Side-chain swaps in a nanobody against a response regulator

The target is a two-component response regulator from Enterobacteriaceae, possibly a single domain of it.

Target sequence: MTAPLTLLIVEDETPLAEMHAEYIRHIPGFSHILLAGNLAQARMMIERFKPGLILLDNYLPDGRGINLLHELVQAHYPGDVVFTTAGQRYGNGV

Starting nanobody, numbered sequentially along the chain: QVQLQESGGGLVQAGGSLKLSCTASGLTSSINAMGWFRQIARKKREFVASIFSLDDFTNYLDSVKGRFIISRDDAKNTLYLQMNSLKPEDTAVYYCAASKYARLTLTASEVHYWGQGTQVTVSS

Computed backbone of the complex, before any changes:
């Protein structure tokens, strides 16, 4: 990979997506930042732009991010995926 | 900070052509998408066309597809809109727009930098 990394953020809440983007865009090496508000958009952007890093929320209007992760793993996608779900599962009082 | 300056507007007869330009200055490396919006009086700014900084991925409003061509000249930091086969309904103030982030569908609320606008008037 000789080009700067492309970041894709998959998050349906625009202010939160831009908050993540703004925090990361100052890290050297990321020159292109793509935002997708749902899984359908994310799949299209992954296919076209092959982002090296994907920040992925699990709860999206058209499904769960974990399903997209499974698709990428099964396809041996070379980019890295990091979940950004702020709502860690609660229910045990931890 | 990014500043955008449009030029190239004017009066043209229906069926004619105009080419708009938008010169960007300032921290232009922060821009991931540029585009054009237009505003017909008393209406919201309407998306016209966009282009990503990374490549030539472009999007167009359906009613201008095939008639308008968005392009850029990176050496001059200039965005263009070639408008062909102009119709009276294309009459509007055209705004150059830039966003820090690239999205497949760009709305006016997602634009971070606006130009001042240039009037395009298409007479019958």
């Amino acid at each position: 990979m000789t080009a700067p990394l492309t970041l894709l953020i998959v998050e349906d809440e625009t202010p939160l997506a831009e908050m993540h983007a703004e925090y990361i865009r100052h890290i050297p090496g990321f020159s292109h930042i793509l935002l997708a508000g749902n899984l359908a958009q994310a799949r299209m952007m992954i296919e076209r732009f092959k982002p090296g890093l994907i920040l992925l929320d699990n709860y999206l209007p058209d499904g769960r991010g974990i399903n997209l992760l499974h698709e990428l793993v099964q396809a041996h996608y070379p980019g890295d995926v990091v979940f950004t779900t702020a709502g860690q599962r609660y229910g045990n009082g931890v | 900070q990014v500043q955008l300056q449009e030029s190239g507007g004017g009066l043209v007869q229906a069926g004619g052509s105009l080419k708009l330009s938008c010169t960007a200055s300032g921290l232009t490396s922060s821009i991931n998408a540029m585009g054009w919006f237009r505003q017909i009086a008393r209406k919201k700014r309407e998306f016209v066309a966009s282009i990503f900084s990374l490549d030539d991925f472009t999007n167009y409003l359906d009613s201008v597809k095939g008639r308008f061509i968005i392009s850029r000249d990176d050496a001059k930091n200039t965005l263009y809109l070639q408008m062909n086969s102009l119709k009276p309904e294309d009459t509007a103030v055209y705004y150059c727009a830039a966003s820090k982030y690239a999205r497949l569908t760009l709305t006016a609320s997602e634009v971070h930098y606006w130009g001042q606008g240039t009037q395009v008037t298409v007479s019958s």

All structures and outcomes here come from computed predictions of the interface, and none was measured.

The first candidate carried K100M in CDR3 of the binder, where the lysine formed a salt bridge with the target's E22. It was predicted to bind about as strongly as the starting design, which remained the incumbent. Methionine only grazed target residues E22 and R25. Since removing the charge made little difference, that salt bridge probably contributed little overall.

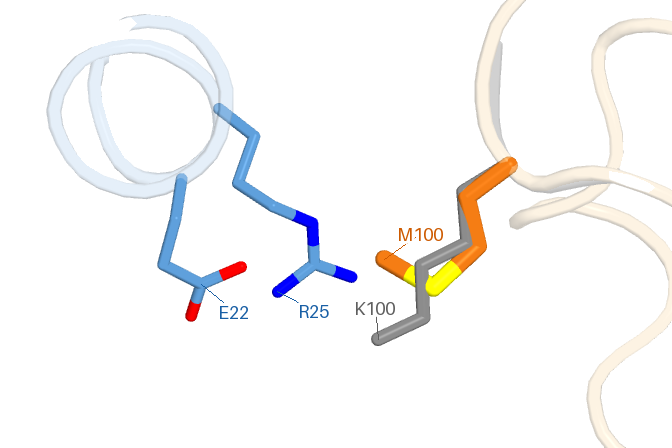
K100M near target E22 and R25, with the old side chain in gray, the new one in orange and target residues in blue. Each close-up shows one of several predicted models, with close polar atoms joined by dashes; only those that persist from model to model count as bonds in the text.

The next swap was S30Y in CDR1, where the small serine made only glancing contact with the target's R25. Predicted target engagement improved, and this candidate became the incumbent. The tyrosine packed against R25. An aromatic ring can lie along an arginine's long side chain and flat charged tip, so it likely used surface that serine could hardly reach.

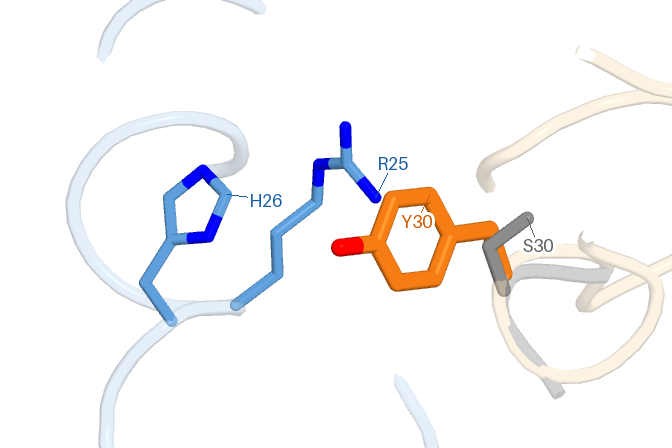
S30Y beside target R25 and H26.

In CDR2, F52W replaced a phenylalanine that rested against the target's L34, M45 and F49. The swap was predicted to be highly unfavorable for binding and was dropped. No reliable bound arrangement emerged, so there were no new contacts to inspect. One possibility is that this hydrophobic patch had room for phenylalanine but not for tryptophan's larger double ring.

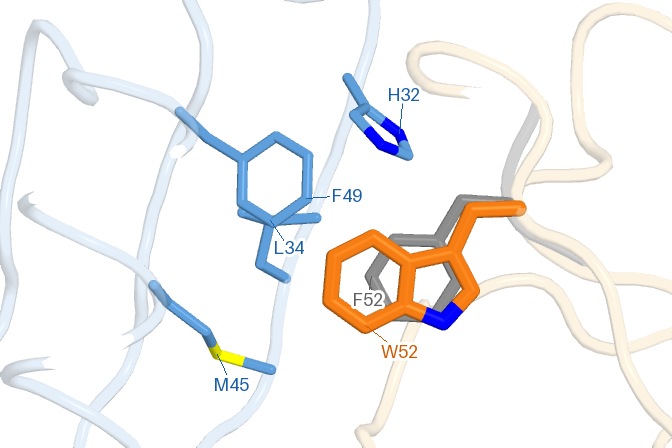
F52W among target H32, L34, M45 and F49.

Y30D exchanged the binder's new tyrosine, packed against target R25, for aspartate. The predicted outcome was a loss of affinity, and Y30 stayed. Aspartate formed a salt bridge with R25, but binder N32 lost its hydrogen bond to the target's I33 backbone, and binder R103 and H112 lost their bonds to target E18. Binder E110 also came to rest on target T14, near the like-charged E18. The new charge pair apparently could not repay the lost packing and these wider changes.

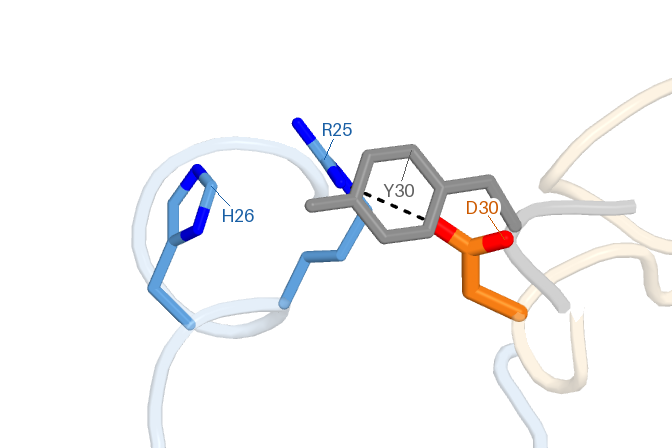
Y30D beside target R25 and H26.

H112W changed a CDR3 histidine that hydrogen-bonded to the target's E18. This candidate was predicted to bind far less strongly than the incumbent and was set aside. Its position on the target could not be modelled with confidence. Tryptophan can also donate a hydrogen bond, but its bulk and different geometry may have been a poor fit beside the glutamate.

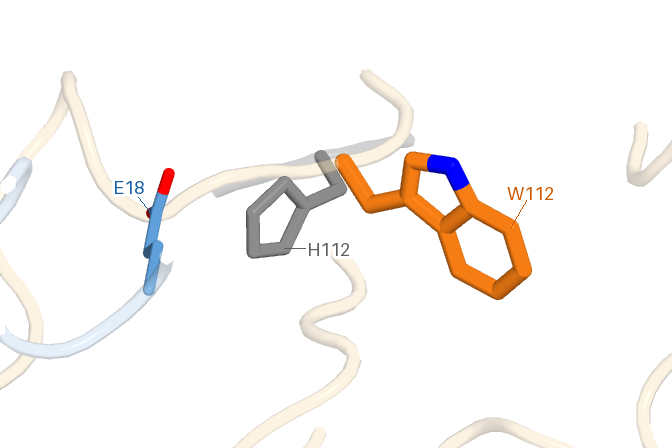
H112W near target E18.

The next candidate combined N32D in CDR1 with F57Y in CDR2. Binder N32 lay against target H32 and hydrogen-bonded to the backbone of target I33, while binder F57 packed on target R48 and F49. Together the swaps improved predicted engagement, and both entered the incumbent. D32 kept the asparagine's contacts and added a hydrogen bond to target H32. Y57 preserved the ring's packing, and binder D55 now leaned on target F49. The added bond may have helped, but neither swap was tested alone, so the credit could not be divided.

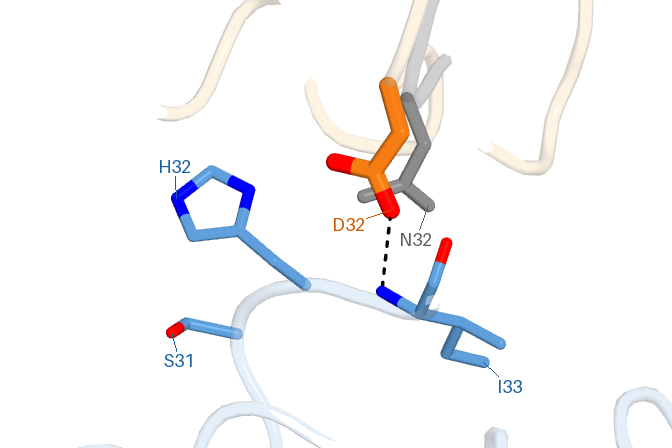
N32D, one of the paired swaps, with target S31, H32 and I33.

Y101V shortened a CDR3 tyrosine that packed against target E18, A21, I33 and L35 and hydrogen-bonded to target E22. The prediction was strongly unfavorable for binding, so Y101 was kept. Valine reached only I33 and L35, and binder R103 lost its salt bridge with E18, although binder K100 gained packing on target R25. Tyrosine seemed to suit this site because it spanned from the target's hydrophobic strand to its acidic helix, a distance too great for valine.

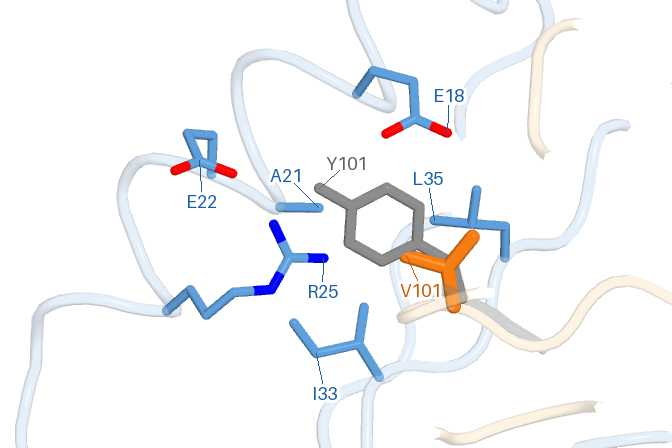
Y101V among target E18, A21, E22, R25, I33 and L35.

D55Q altered a CDR2 aspartate that formed a salt bridge with target R48 and packed on target F49. The predicted result was a gain of affinity, making this candidate the incumbent. Glutamine hydrogen-bonded to R48 and stayed against F49, while neighboring binder L54 gained contact with target L34. A neutral amide generally costs less to strip of water than a carboxylate, which may have suited a position beside an aromatic ring.

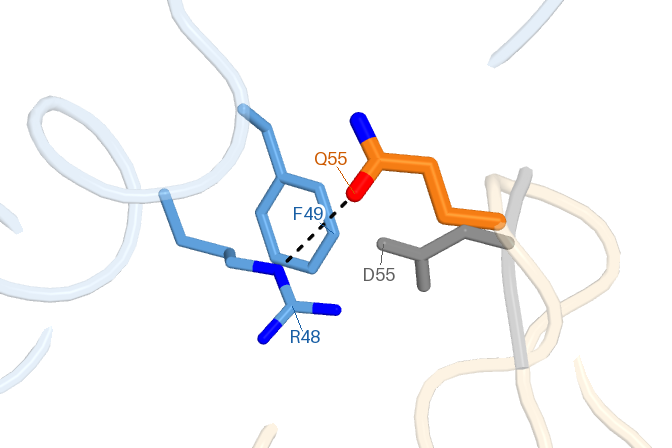
D55Q beside target R48 and F49.

L54M replaced that neighboring CDR2 leucine, which sat against target H32, L34 and F49. The candidate was predicted to bind less strongly than the incumbent and was not kept. Methionine retained those partners and also reached target T6, so the contacts alone did not explain the decline. Its flexible chain may have fitted less snugly than branched leucine, or cost more to hold still.

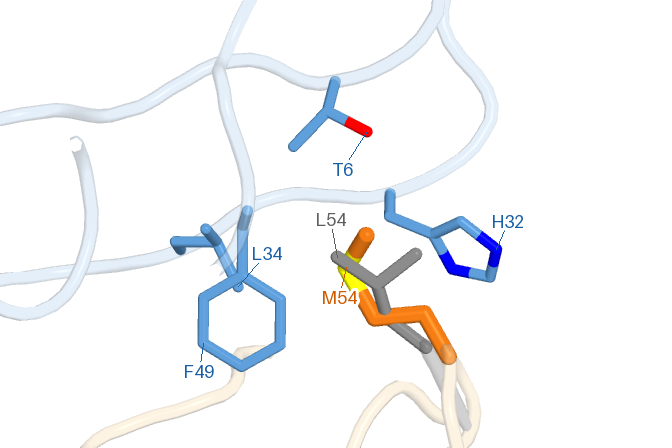
L54M among target T6, H32, L34 and F49.

L54D put a negative charge in place of the same leucine, again at its contact with target H32, L34 and F49. Predicted engagement fell sharply, and the incumbent stood. Aspartate touched and hydrogen-bonded to H32 but left L34 and F49. Binder F52 also lost target M45, and binder Q55 lost its bond to target R48. A short, charged side chain probably could not hold this part of the loop against a hydrophobic surface.

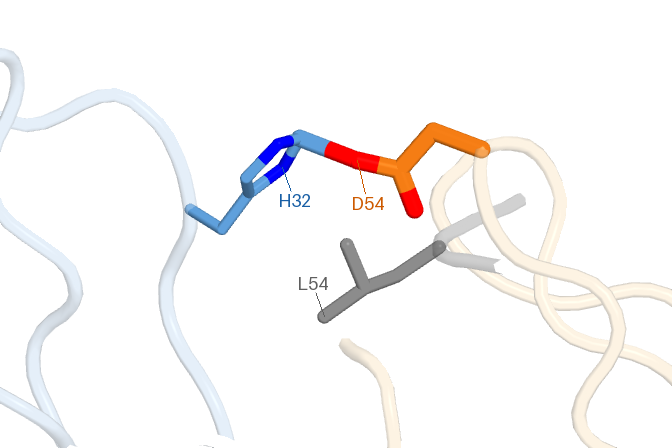
L54D near target H32, with the old binder laid onto the new pose.

Y101D and H112Y were then made together in CDR3. Binder Y101 lay against target E18, A21, E22, R25, I33 and L35, with a hydrogen bond to E22, and binder H112 bonded to E18. The pair was predicted to be very unfavorable for binding, and neither swap was retained. No dependable model of the complex resulted. Aspartate would remove the ring and bring negative charge near the target's glutamates, while tyrosine would enlarge position 112. Either could have been responsible, as both positions had already proved sensitive.

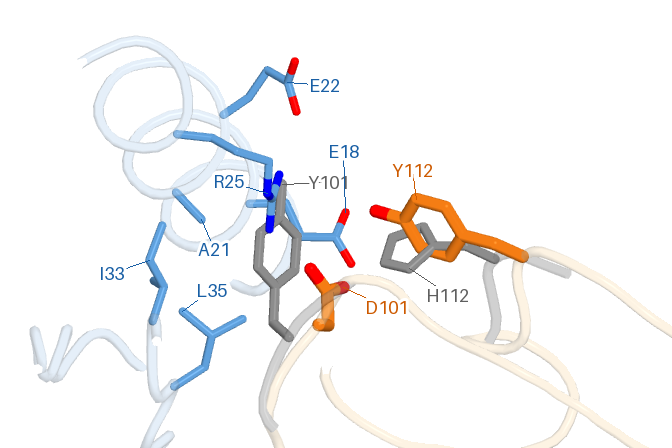
Y101D and H112Y with target E18, A21, E22, R25, I33 and L35.

Another candidate paired Y30S in CDR1 with Y57I in CDR2. Binder Y30 packed on target R25 and also made a backbone hydrogen bond with it, while binder Y57 rested on target R48 and F49. A large loss of affinity was predicted, so both tyrosines stayed. Serine hardly reached R25, whereas isoleucine kept both its partners. Binder D32 lost a salt bridge it had formed with R25, along with its packing on target H32 and its bond to the I33 backbone. This loosening of CDR1 agreed with the earlier advantage of Y30 over serine, but the share due to Y57I remained unknown.

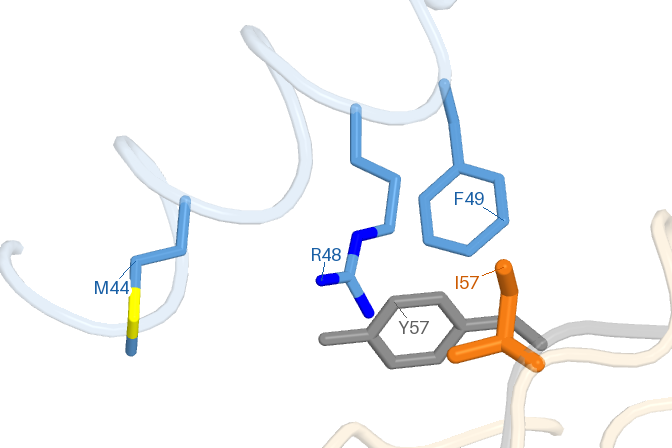
Y57I, one of the paired swaps, with target M44, R48 and F49.

L54Q placed a neutral polar side chain where the binder's leucine met target H32, L34 and F49. This candidate was predicted to bind much less strongly than the incumbent and was discarded. Like aspartate, glutamine touched and hydrogen-bonded to H32 while giving up L34 and F49. Binder D32 lost its hold on target H32, and binder F52 again lost target M45. Charge alone therefore seemed an insufficient explanation for L54D: both polar replacements abandoned the hydrophobic packing that methionine, with its smaller penalty, had kept.

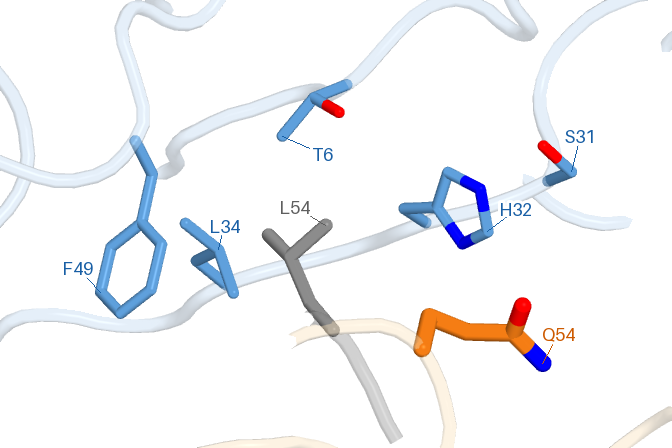
L54Q among target T6, S31, H32, L34 and F49.

L104W enlarged a CDR3 leucine that packed on Q41, M44 and M45 of a target helix. Predicted engagement was greatly reduced, and L104 remained. Tryptophan touched the same residues, but binder F52 lost contact with M45 and binder T105 lost a hydrogen bond to Q41. The larger ring may have kept its own contacts by displacing its neighbors.

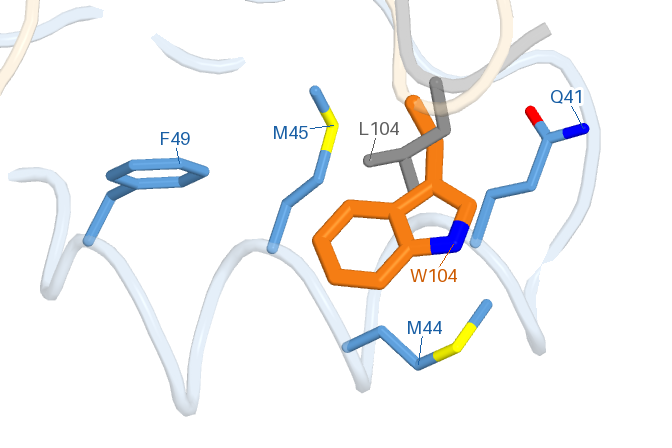
L104W against target Q41, M44, M45 and F49.

S53L changed a CDR2 serine that only brushed the target's H32. The swap was predicted to be markedly unfavorable for binding and was not carried forward. Leucine found no consistent partner on the target. Meanwhile binder L54 lost target L34, and binder Q55 and T105 lost their hydrogen bonds to target R48 and Q41, respectively. Serine may have mattered for the loop's shape, showing why a residue with little direct contact is not necessarily free to change.

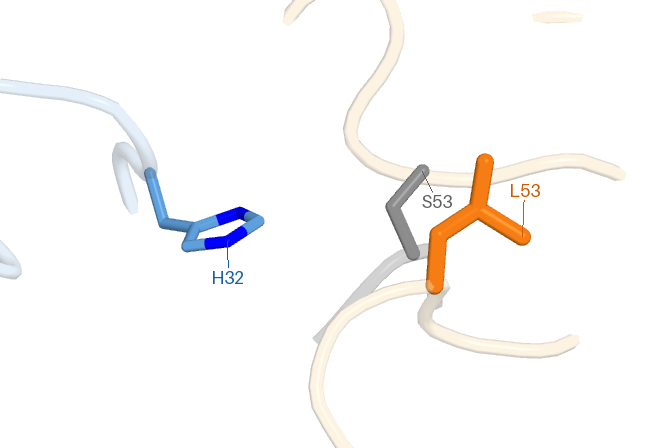
S53L near target H32.

Y57G removed the CDR2 side chain that lay against target R48 and F49. The predicted outcome was a steep loss of affinity, and the incumbent was unchanged. The candidate could not be placed reliably on the target. Glycine offers no side chain for packing and makes a backbone more flexible, and either effect could have unsettled the interface.

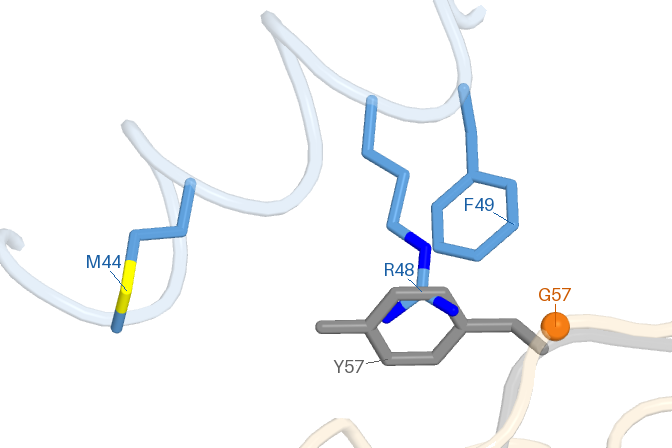
Y57G beside target M44, R48 and F49.

The best design overall carried S30Y, N32D, D55Q and F57Y. It was predicted to bind far better than the starting nanobody, with a confidently modelled interface.

Final sequence: QVQLQESGGGLVQAGGSLKLSCTASGLTSYIDAMGWFRQIARKKREFVASIFSLQDYTNYLDSVKGRFIISRDDAKNTLYLQMNSLKPEDTAVYYCAASKYARLTLTASEVHYWGQGTQVTVSS

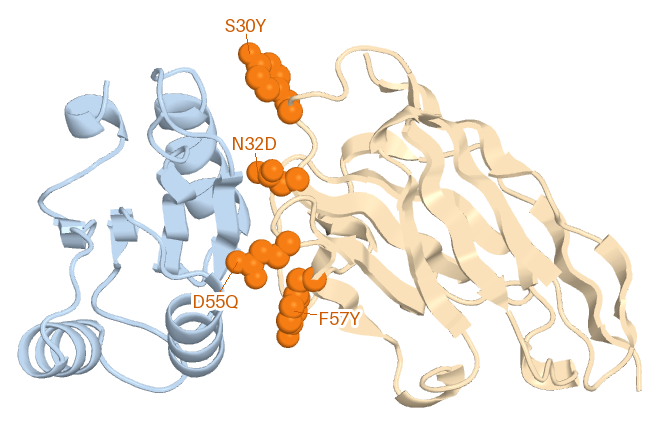
The final complex, with the target in pale blue, the binder in pale orange and the side chains that differ from the start as orange spheres.

Against this target, the predictions favor closely fitted hydrophobic side chains on the surface formed by its L34, M44, M45 and F49. On the binder, that means phenylalanine at 52 and leucine at 54 and 104, with a small serine at 53. Beside target R48 and F49, they favor neutral glutamine at binder position 55 and substantial packing at 57, where both phenylalanine and tyrosine served.

In CDR3, the models favor Y101 spanning the target's strand and acidic helix, and H112 bonding to target E18. The salt bridge from binder R103 to E18 and the backbone bonds from binder A102 to target I33 and L35 also carry the modelled interface, though neither position was swapped. Binder position 100 tolerated losing its charge. In CDR1, the predictions favor tyrosine at 30 against target R25, and accommodate aspartate at 32 among target R25, H32 and I33, although its separate benefit was not established.

The predictions argue against tryptophan at binder positions 52, 104 and 112, polar residues at 54, leucine at 53, and stripping the bulk from 57 or 101. They also give no reason to pursue salt bridges for their own sake: at binder positions 30 and 55, a neutral side chain fared better than an aspartate paired with a target arginine.